Researcher: The surface this nanobody covers is a mostly helical face of a spore coat protein from Desulfuribacillus, with phenylalanines and methionines in the middle and charged residues around them.

The target sequence is MNKVSWLKDVLENKVYRQTFFNNVMVKMTNPEARQFFAQMRDDEMRQIIILQQKIDTYTKAKNPVNISPFR

The starting nanobody is QVQLQESGGGLVQAGDSLRLSCAASGRIFSDNVAGWFRQAPGKEREFVAASWSRTGYADSVKGRFTISRNNAKNTVYLQMNSLKPEDTAVYYCVAFIADYYLFRELGGKYEYWGQGTQVTVSS

In silico complex, binder last:
Amino acid sequence: MNKVSWLKDVLENKVYRQTFFNNVMVKMTNPEARQFFAQMRDDEMRQIIILQQKIDTYTKAKNPVNISPFR
Amino acid sequence: QVQLQESGGGLVQAGDSLRLSCAASGRIFSDNVAGWFRQAPGKEREFVAASWSRTGYADSVKGRFTISRNNAKNTVYLQMNSLKPEDTAVYYCVAFIADYYLFRELGGKYEYWGQGTQVTVSS
Repeated sequence: MNKVSWLKDVLENKVYRQTFFNNVMVKMTNPEARQFFAQMRDDEMRQIIILQQKIDTYTKAKNPVNISPFR
Repeated sequence: QVQLQESGGGLVQAGDSLRLSCAASGRIFSDNVAGWFRQAPGKEREFVAASWSRTGYADSVKGRFTISRNNAKNTVYLQMNSLKPEDTAVYYCVAFIADYYLFRELGGKYEYWGQGTQVTVSS
């Protein structure tokens, strides 16, 4: 099965989750609730950055530059 | 679909303890935020506690209340110690859907609330 596709599905879930935590956080009036959801958002963002780098590495390895001898 | 059912409320004396439970009709809590809110008569619904990879509490309950969960039983708990008359409220269990695929399966609804359980603390 396609590993890059699976990794992109995982990435999609994390991007949703980061956005979700931010959206819930902005609705909260209680400072402790806002801090809870903001921390969860920030944790997710760090994981997204790592996963995106991993996907980029796999994409380069699977799709090397196509070089025509007649360029 | 998703249904949440609170239990464990009642009438108690100041200084007493209560444990609230919230059972879900599906495997909802293992990958999603579990929370407790409360509403006293004439007041806005206020945050009490939430649990995901971390836990958070309102200042008014820190050190007295503890949120916990048993994902195998699809249940979340609120242990309430040293209860005060000011804790009198209807307590609501909530699930916030933090999993994208479940969010899509549920038609884009991302928060589910129980019916509430009454906690009354007399002096």

How do they meet?

Modeller: All structures and outcomes here are computed predictions, not measurements, and real binding may differ. Numbering is sequential along each chain, with no antibody scheme. Binder V33, A50, W52, F96 and A98 cover a patch formed by target F20, F21, F36 and F37. CDR3 also reaches target N13 and Y16, while the binder's framework F37 and F47 lie against the stretch from target M28 to A33. Each variant is made from the best design so far, the reference, and compared with it.

Researcher: What does R54->A do in CDR2?

Modeller: The predicted effect is neutral, so the reference stays. Arginine forms a salt bridge with target D43 and lies against Q39 and M40, whereas alanine only grazes target F36 and M40. Arginine also sits near target R46, so relief of repulsion may offset the lost bridge.

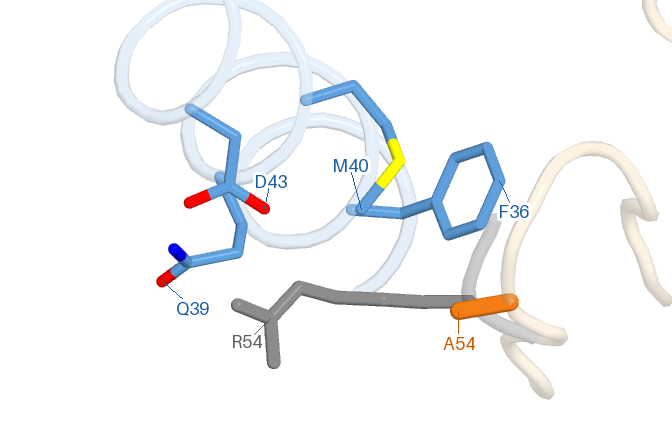
R54->A, with the old side chain gray, the new one orange and target F36, Q39, M40 and D43 blue. Here and below, any dashes link polar atoms that lie close in one sampled model; only those that persist from model to model count as bonds in the text.

Researcher: And its neighbor, S53->Y?

Modeller: That is computed to be unfavorable. Serine hardly reaches target M40 and D43, while tyrosine rests on the first and hydrogen-bonds to the second. However, binder A98 loses contact with target R17 and F21, which may outweigh those additions.

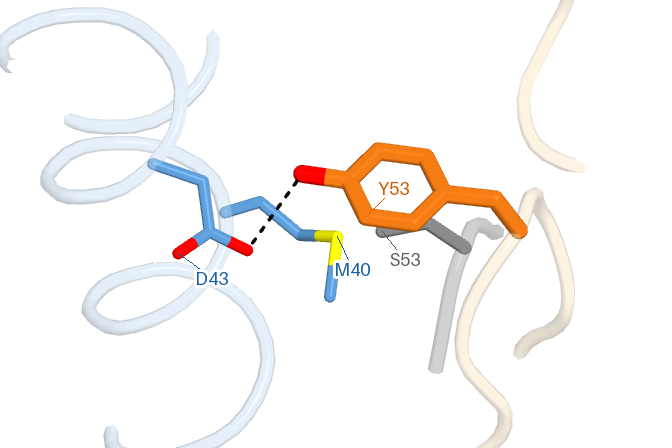
S53->Y beside target M40 and D43.

Researcher: What about S51->D/I97->A, in CDR2 and CDR3?

Modeller: The score is essentially unchanged. Either residue at 51 only brushes target F36. Position 97 hydrogen-bonds to target Y16 through its backbone, which alanine can do too.

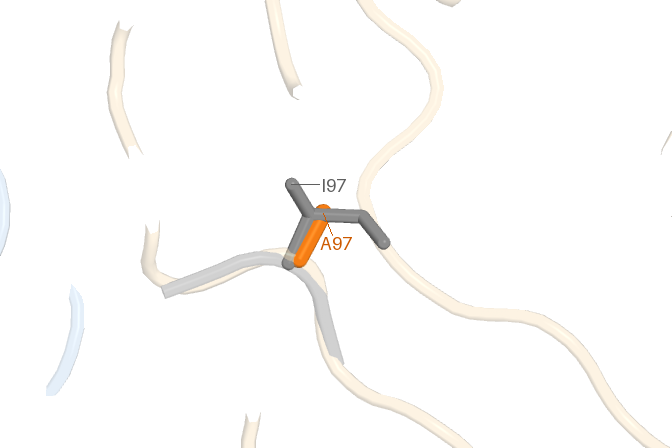
I97->A, with no target residue near enough to draw.

Researcher: How does Y101->R/E105->T fare in CDR3?

Modeller: It comes out level with the reference. Arginine gives up tyrosine's contact with target N13 and its hydrogen bond to the target D9 backbone, and binder D99 loses its bond to target N13. These contacts appear dispensable. Neither residue at 105 steadily engages the target.

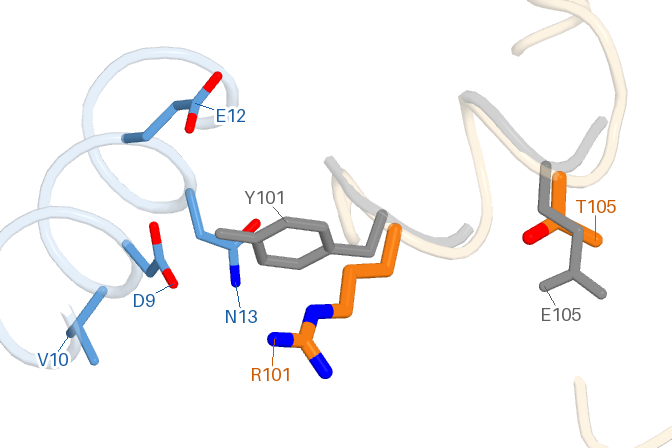
Y101->R/E105->T with target D9, V10, E12 and N13.

Researcher: And D59->H/Y101->N?

Modeller: No real change is predicted. Histidine in CDR2 removes a negative charge beside target E32, but also most of the contact there. Asparagine at 101 only skims target N13, and binder D99 again loses its hydrogen bond.

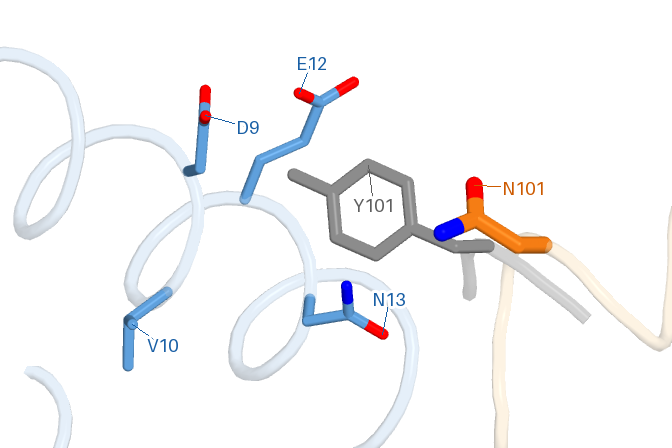
Y101->N with target D9, V10, E12 and N13.

Researcher: What happens with A58->R in CDR2?

Modeller: It is a predicted gain and becomes the reference. Alanine lies at the fringe of target E32, and arginine only lightly meets target N30 and E32. A positive charge might ease the repulsion between binder D59 and target E32, though no salt bridge appears to support that inference.

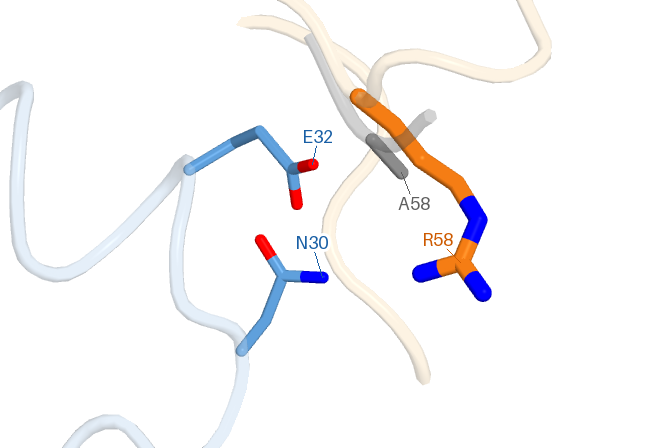
A58->R near target N30 and E32.

Researcher: What about E111->R, in CDR3?

Modeller: Expected affinity stays about the same, and E111 remains. The edit costs target K27 its salt bridge with binder E111 and its hydrogen bond with binder Y110. In possible compensation, Y110 gains contact with target V24, and the binder D59 backbone bonds to target E32.

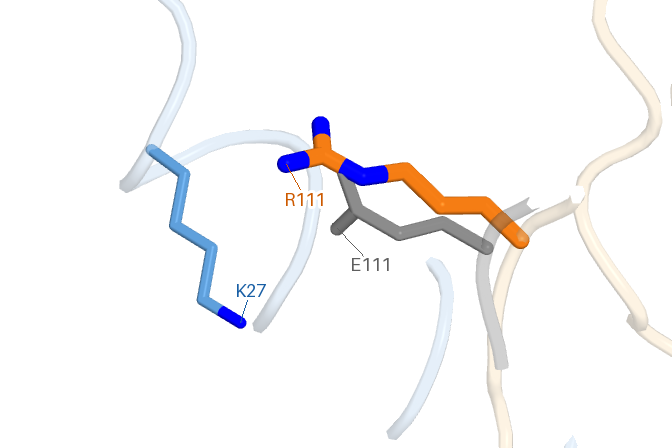
E111->R with target K27.

Researcher: And V33->T/G56->A, in CDR1 and CDR2?

Modeller: This variant is inferior by the score. The pose shifts: valine sat against target F21, F36 and F37, but threonine merely grazes target F20 and M28. Position 56 moves from the edge of target F36 onto N30, and the framework contacts rearrange. A hydroxyl may suit the aromatic patch poorly, or glycine's flexibility may matter; the pair cannot separate these.

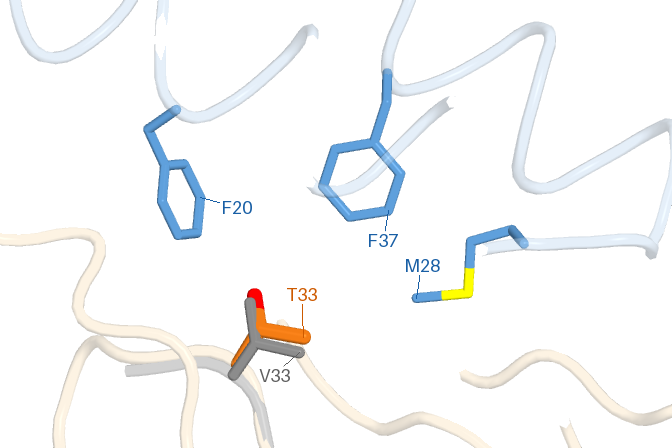
V33->T, with the old binder laid onto the new pose, near target F20, M28 and F37.

Researcher: How about A50->Y/Y100->V, in CDR2 and CDR3?

Modeller: The predicted effect is negative. Tyrosine at 50 keeps target F36 and adds F37, but binder V33 loses target F36 and binder F37 loses target M28, suggesting crowding. Valine at 100 retains target N13 and Y16 but leaves E12, which pairs with binder R104. Either edit could be responsible.

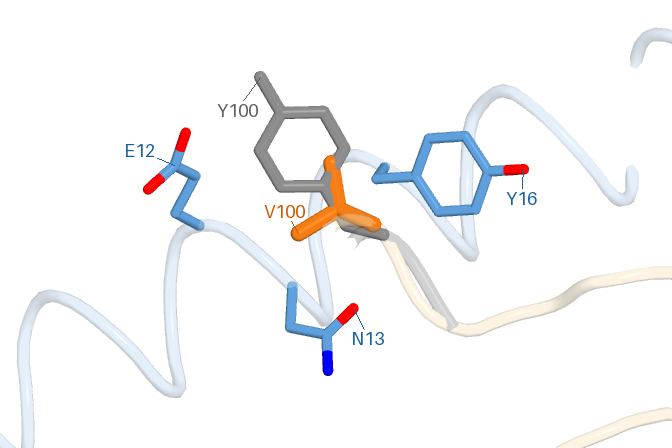
Y100->V with target E12, N13 and Y16.

Researcher: What does A50->L/A98->R do in those same loops?

Modeller: It brings a large predicted loss. The binder can no longer be placed reliably, so its new contacts are unknown. In the reference, A50 touches target F36 and A98 nestles against target R17, F20 and F21. Probably one or both sites lack room for a long side chain.

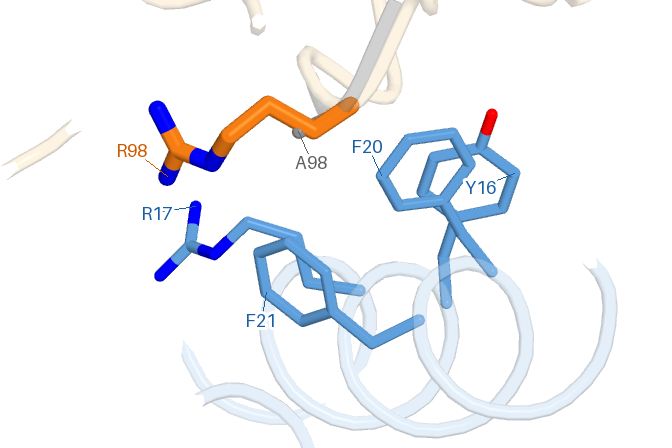
A98->R with target Y16, R17, F20 and F21.

Researcher: And Y57->N/E111->Q, in CDR2 and CDR3?

Modeller: That is expected to reduce affinity. Position 57 loses its faint touch on target E32, and 111 its salt bridge with target K27. Binder R54 also disengages from target Q39, M40 and D43. Each bridge was lost earlier without penalty, so the contacts give no clear cause.

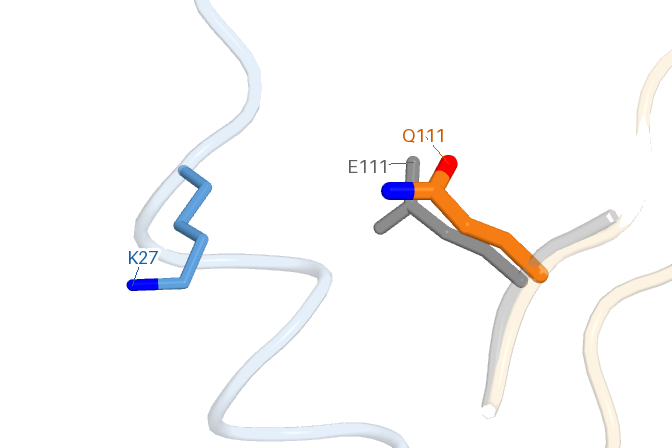
E111->Q with target K27.

Researcher: What about Y57->I/Y100->L?

Modeller: The pair is superior by the score and joins R58 in the reference. Isoleucine stays marginal to target E32. Leucine preserves tyrosine's contacts with target E12, N13 and Y16, including the backbone hydrogen bond to N13. Binder R104 gains a salt bridge with target E12, while binder F96 loses target V24. The bridge may help, although it also appeared in an unfavorable variant, and neither edit can be credited alone.

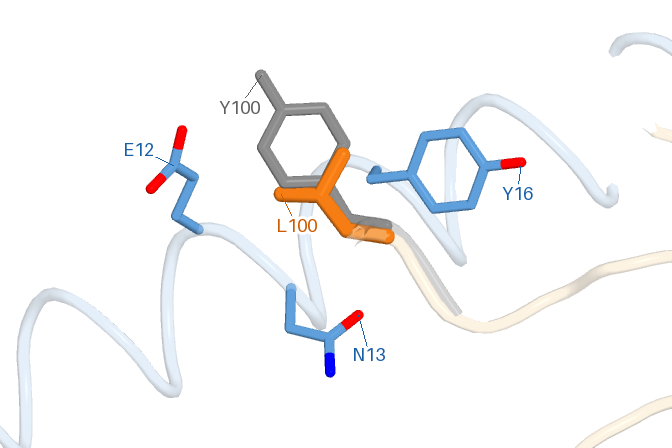
Y100->L with target E12, N13 and Y16.

Researcher: How does W52->F/Y110->T fare, in CDR2 and CDR3?

Modeller: It is computed to be favorable, and both edits carry forward. Phenylalanine keeps target R17, F21 and M40 while releasing F36. Threonine stays against target F20 but lacks tyrosine's hydrogen bond to target K27. Binder D99 gains a salt bridge with target R17, perhaps because the smaller ring lets that arginine settle differently, though the edits are not isolated.

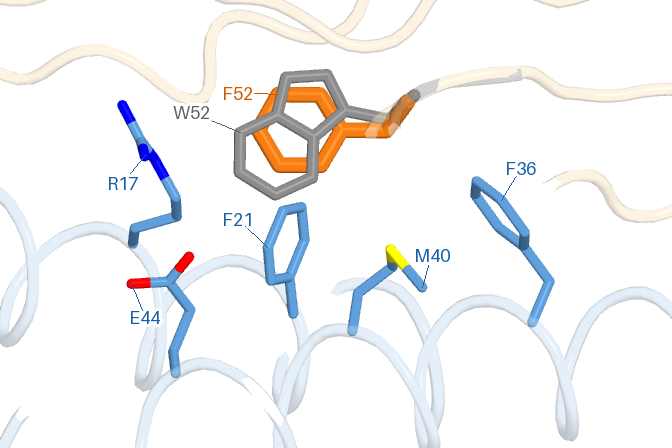
W52->F among target R17, F21, F36, M40 and E44.

Researcher: And F52->D/D99->L?

Modeller: A loss is predicted. Aspartate at 52 bridges to target R17 and keeps M40 but abandons F21. Leucine at 99 forfeits the bonds to target N13 and R17, making only glancing contact. Moving the charge seems a poor trade for an aromatic ring against a greasy surface.

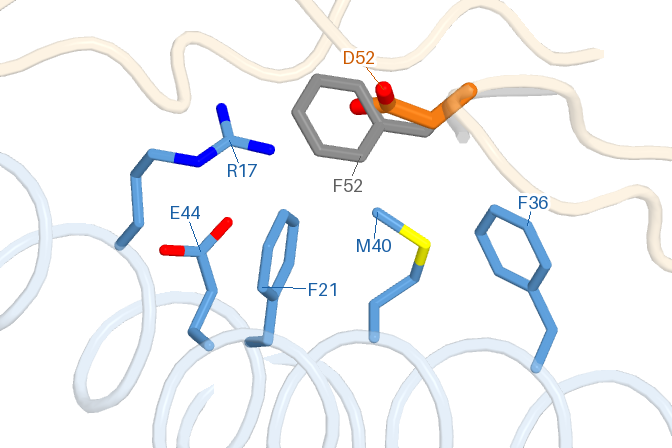
F52->D among target R17, F21, F36, M40 and E44.

Researcher: What of I97->L/L100->F, in CDR3?

Modeller: By the score, it is inferior. Both positions keep their contacts, 97 with target Y16 and 100 with target E12, N13 and Y16. Yet the salt bridges from binder D99 to target R17 and binder R104 to target E12 disappear, plausibly because the new shapes disturb the loop.

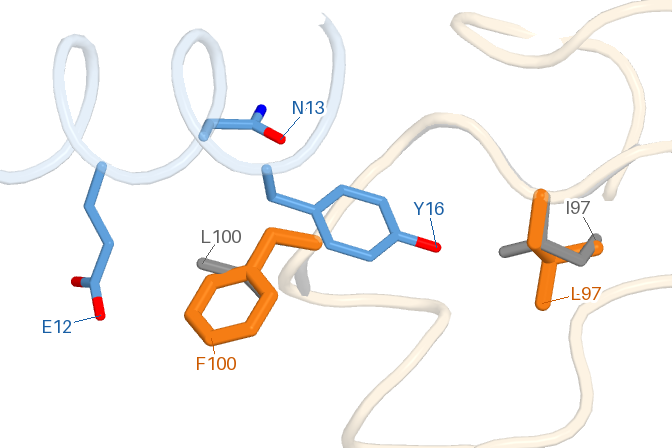
I97->L/L100->F with target E12, N13 and Y16.

Researcher: And I57->V/F103->Y, in CDR2 and CDR3?

Modeller: The computed result is about even, so the reference stands. Valine, like isoleucine, scarcely meets target E32. Either ring at 103 rests against target Y16, and the hydroxyl adds no evident bond.

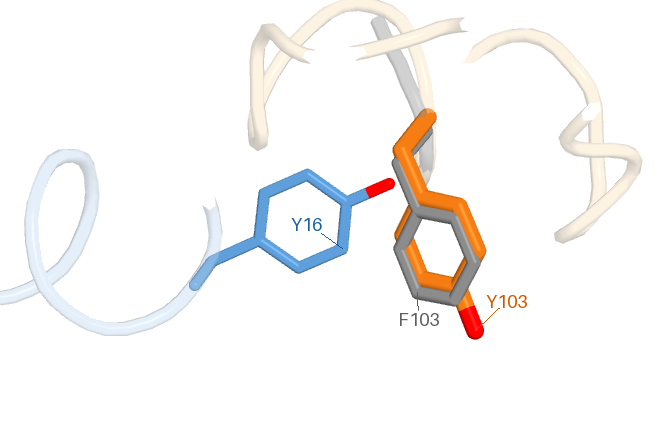
F103->Y beside target Y16.

Researcher: Which design is best overall?

Modeller: The one carrying W52->F/Y57->I/A58->R/Y100->L/Y110->T. It is far superior to the start by the score, and its interface is predicted with confidence.

Its sequence is QVQLQESGGGLVQAGDSLRLSCAASGRIFSDNVAGWFRQAPGKEREFVAASFSRTGIRDSVKGRFTISRNNAKNTVYLQMNSLKPEDTAVYYCVAFIADLYLFRELGGKTEYWGQGTQVTVSS

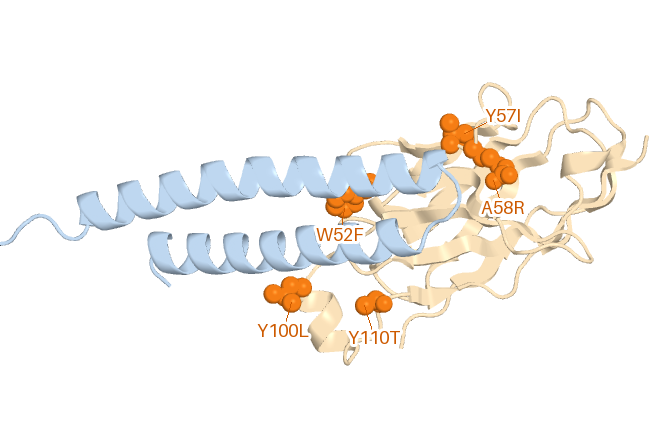
The whole final complex, with the target pale blue, the binder pale orange and side chains that differ from the start as orange spheres.

Researcher: What does this target want from a binder?

Modeller: The predictions favor a closely fitted nonpolar center over the target's phenylalanines: valine at binder 33, alanines at 50 and 98, and phenylalanines at 52 and 96, flanked by framework F37 and F47. Near target N13 and Y16, they favor leucine at binder 100, an aromatic ring at 103 and backbone hydrogen bonds from 97 and 100.

Around that center, the preferred design has complementary charges: binder D99 with target R17, binder R104 with target E12, and binder R58 near target E32. Only A58->R improves the prediction as a lone edit. Binder 54, 101 and 111 can each give up contacts without a predicted cost, so a drawn bond is not necessarily an important one.

The predictions disfavor bulk at binder 53. With less certainty, because the edits came in pairs, they also argue against enlarging 50 or 98, putting polar side chains at 33 or 52, and reshaping CDR3 in ways that break its salt bridges to target E12 and R17.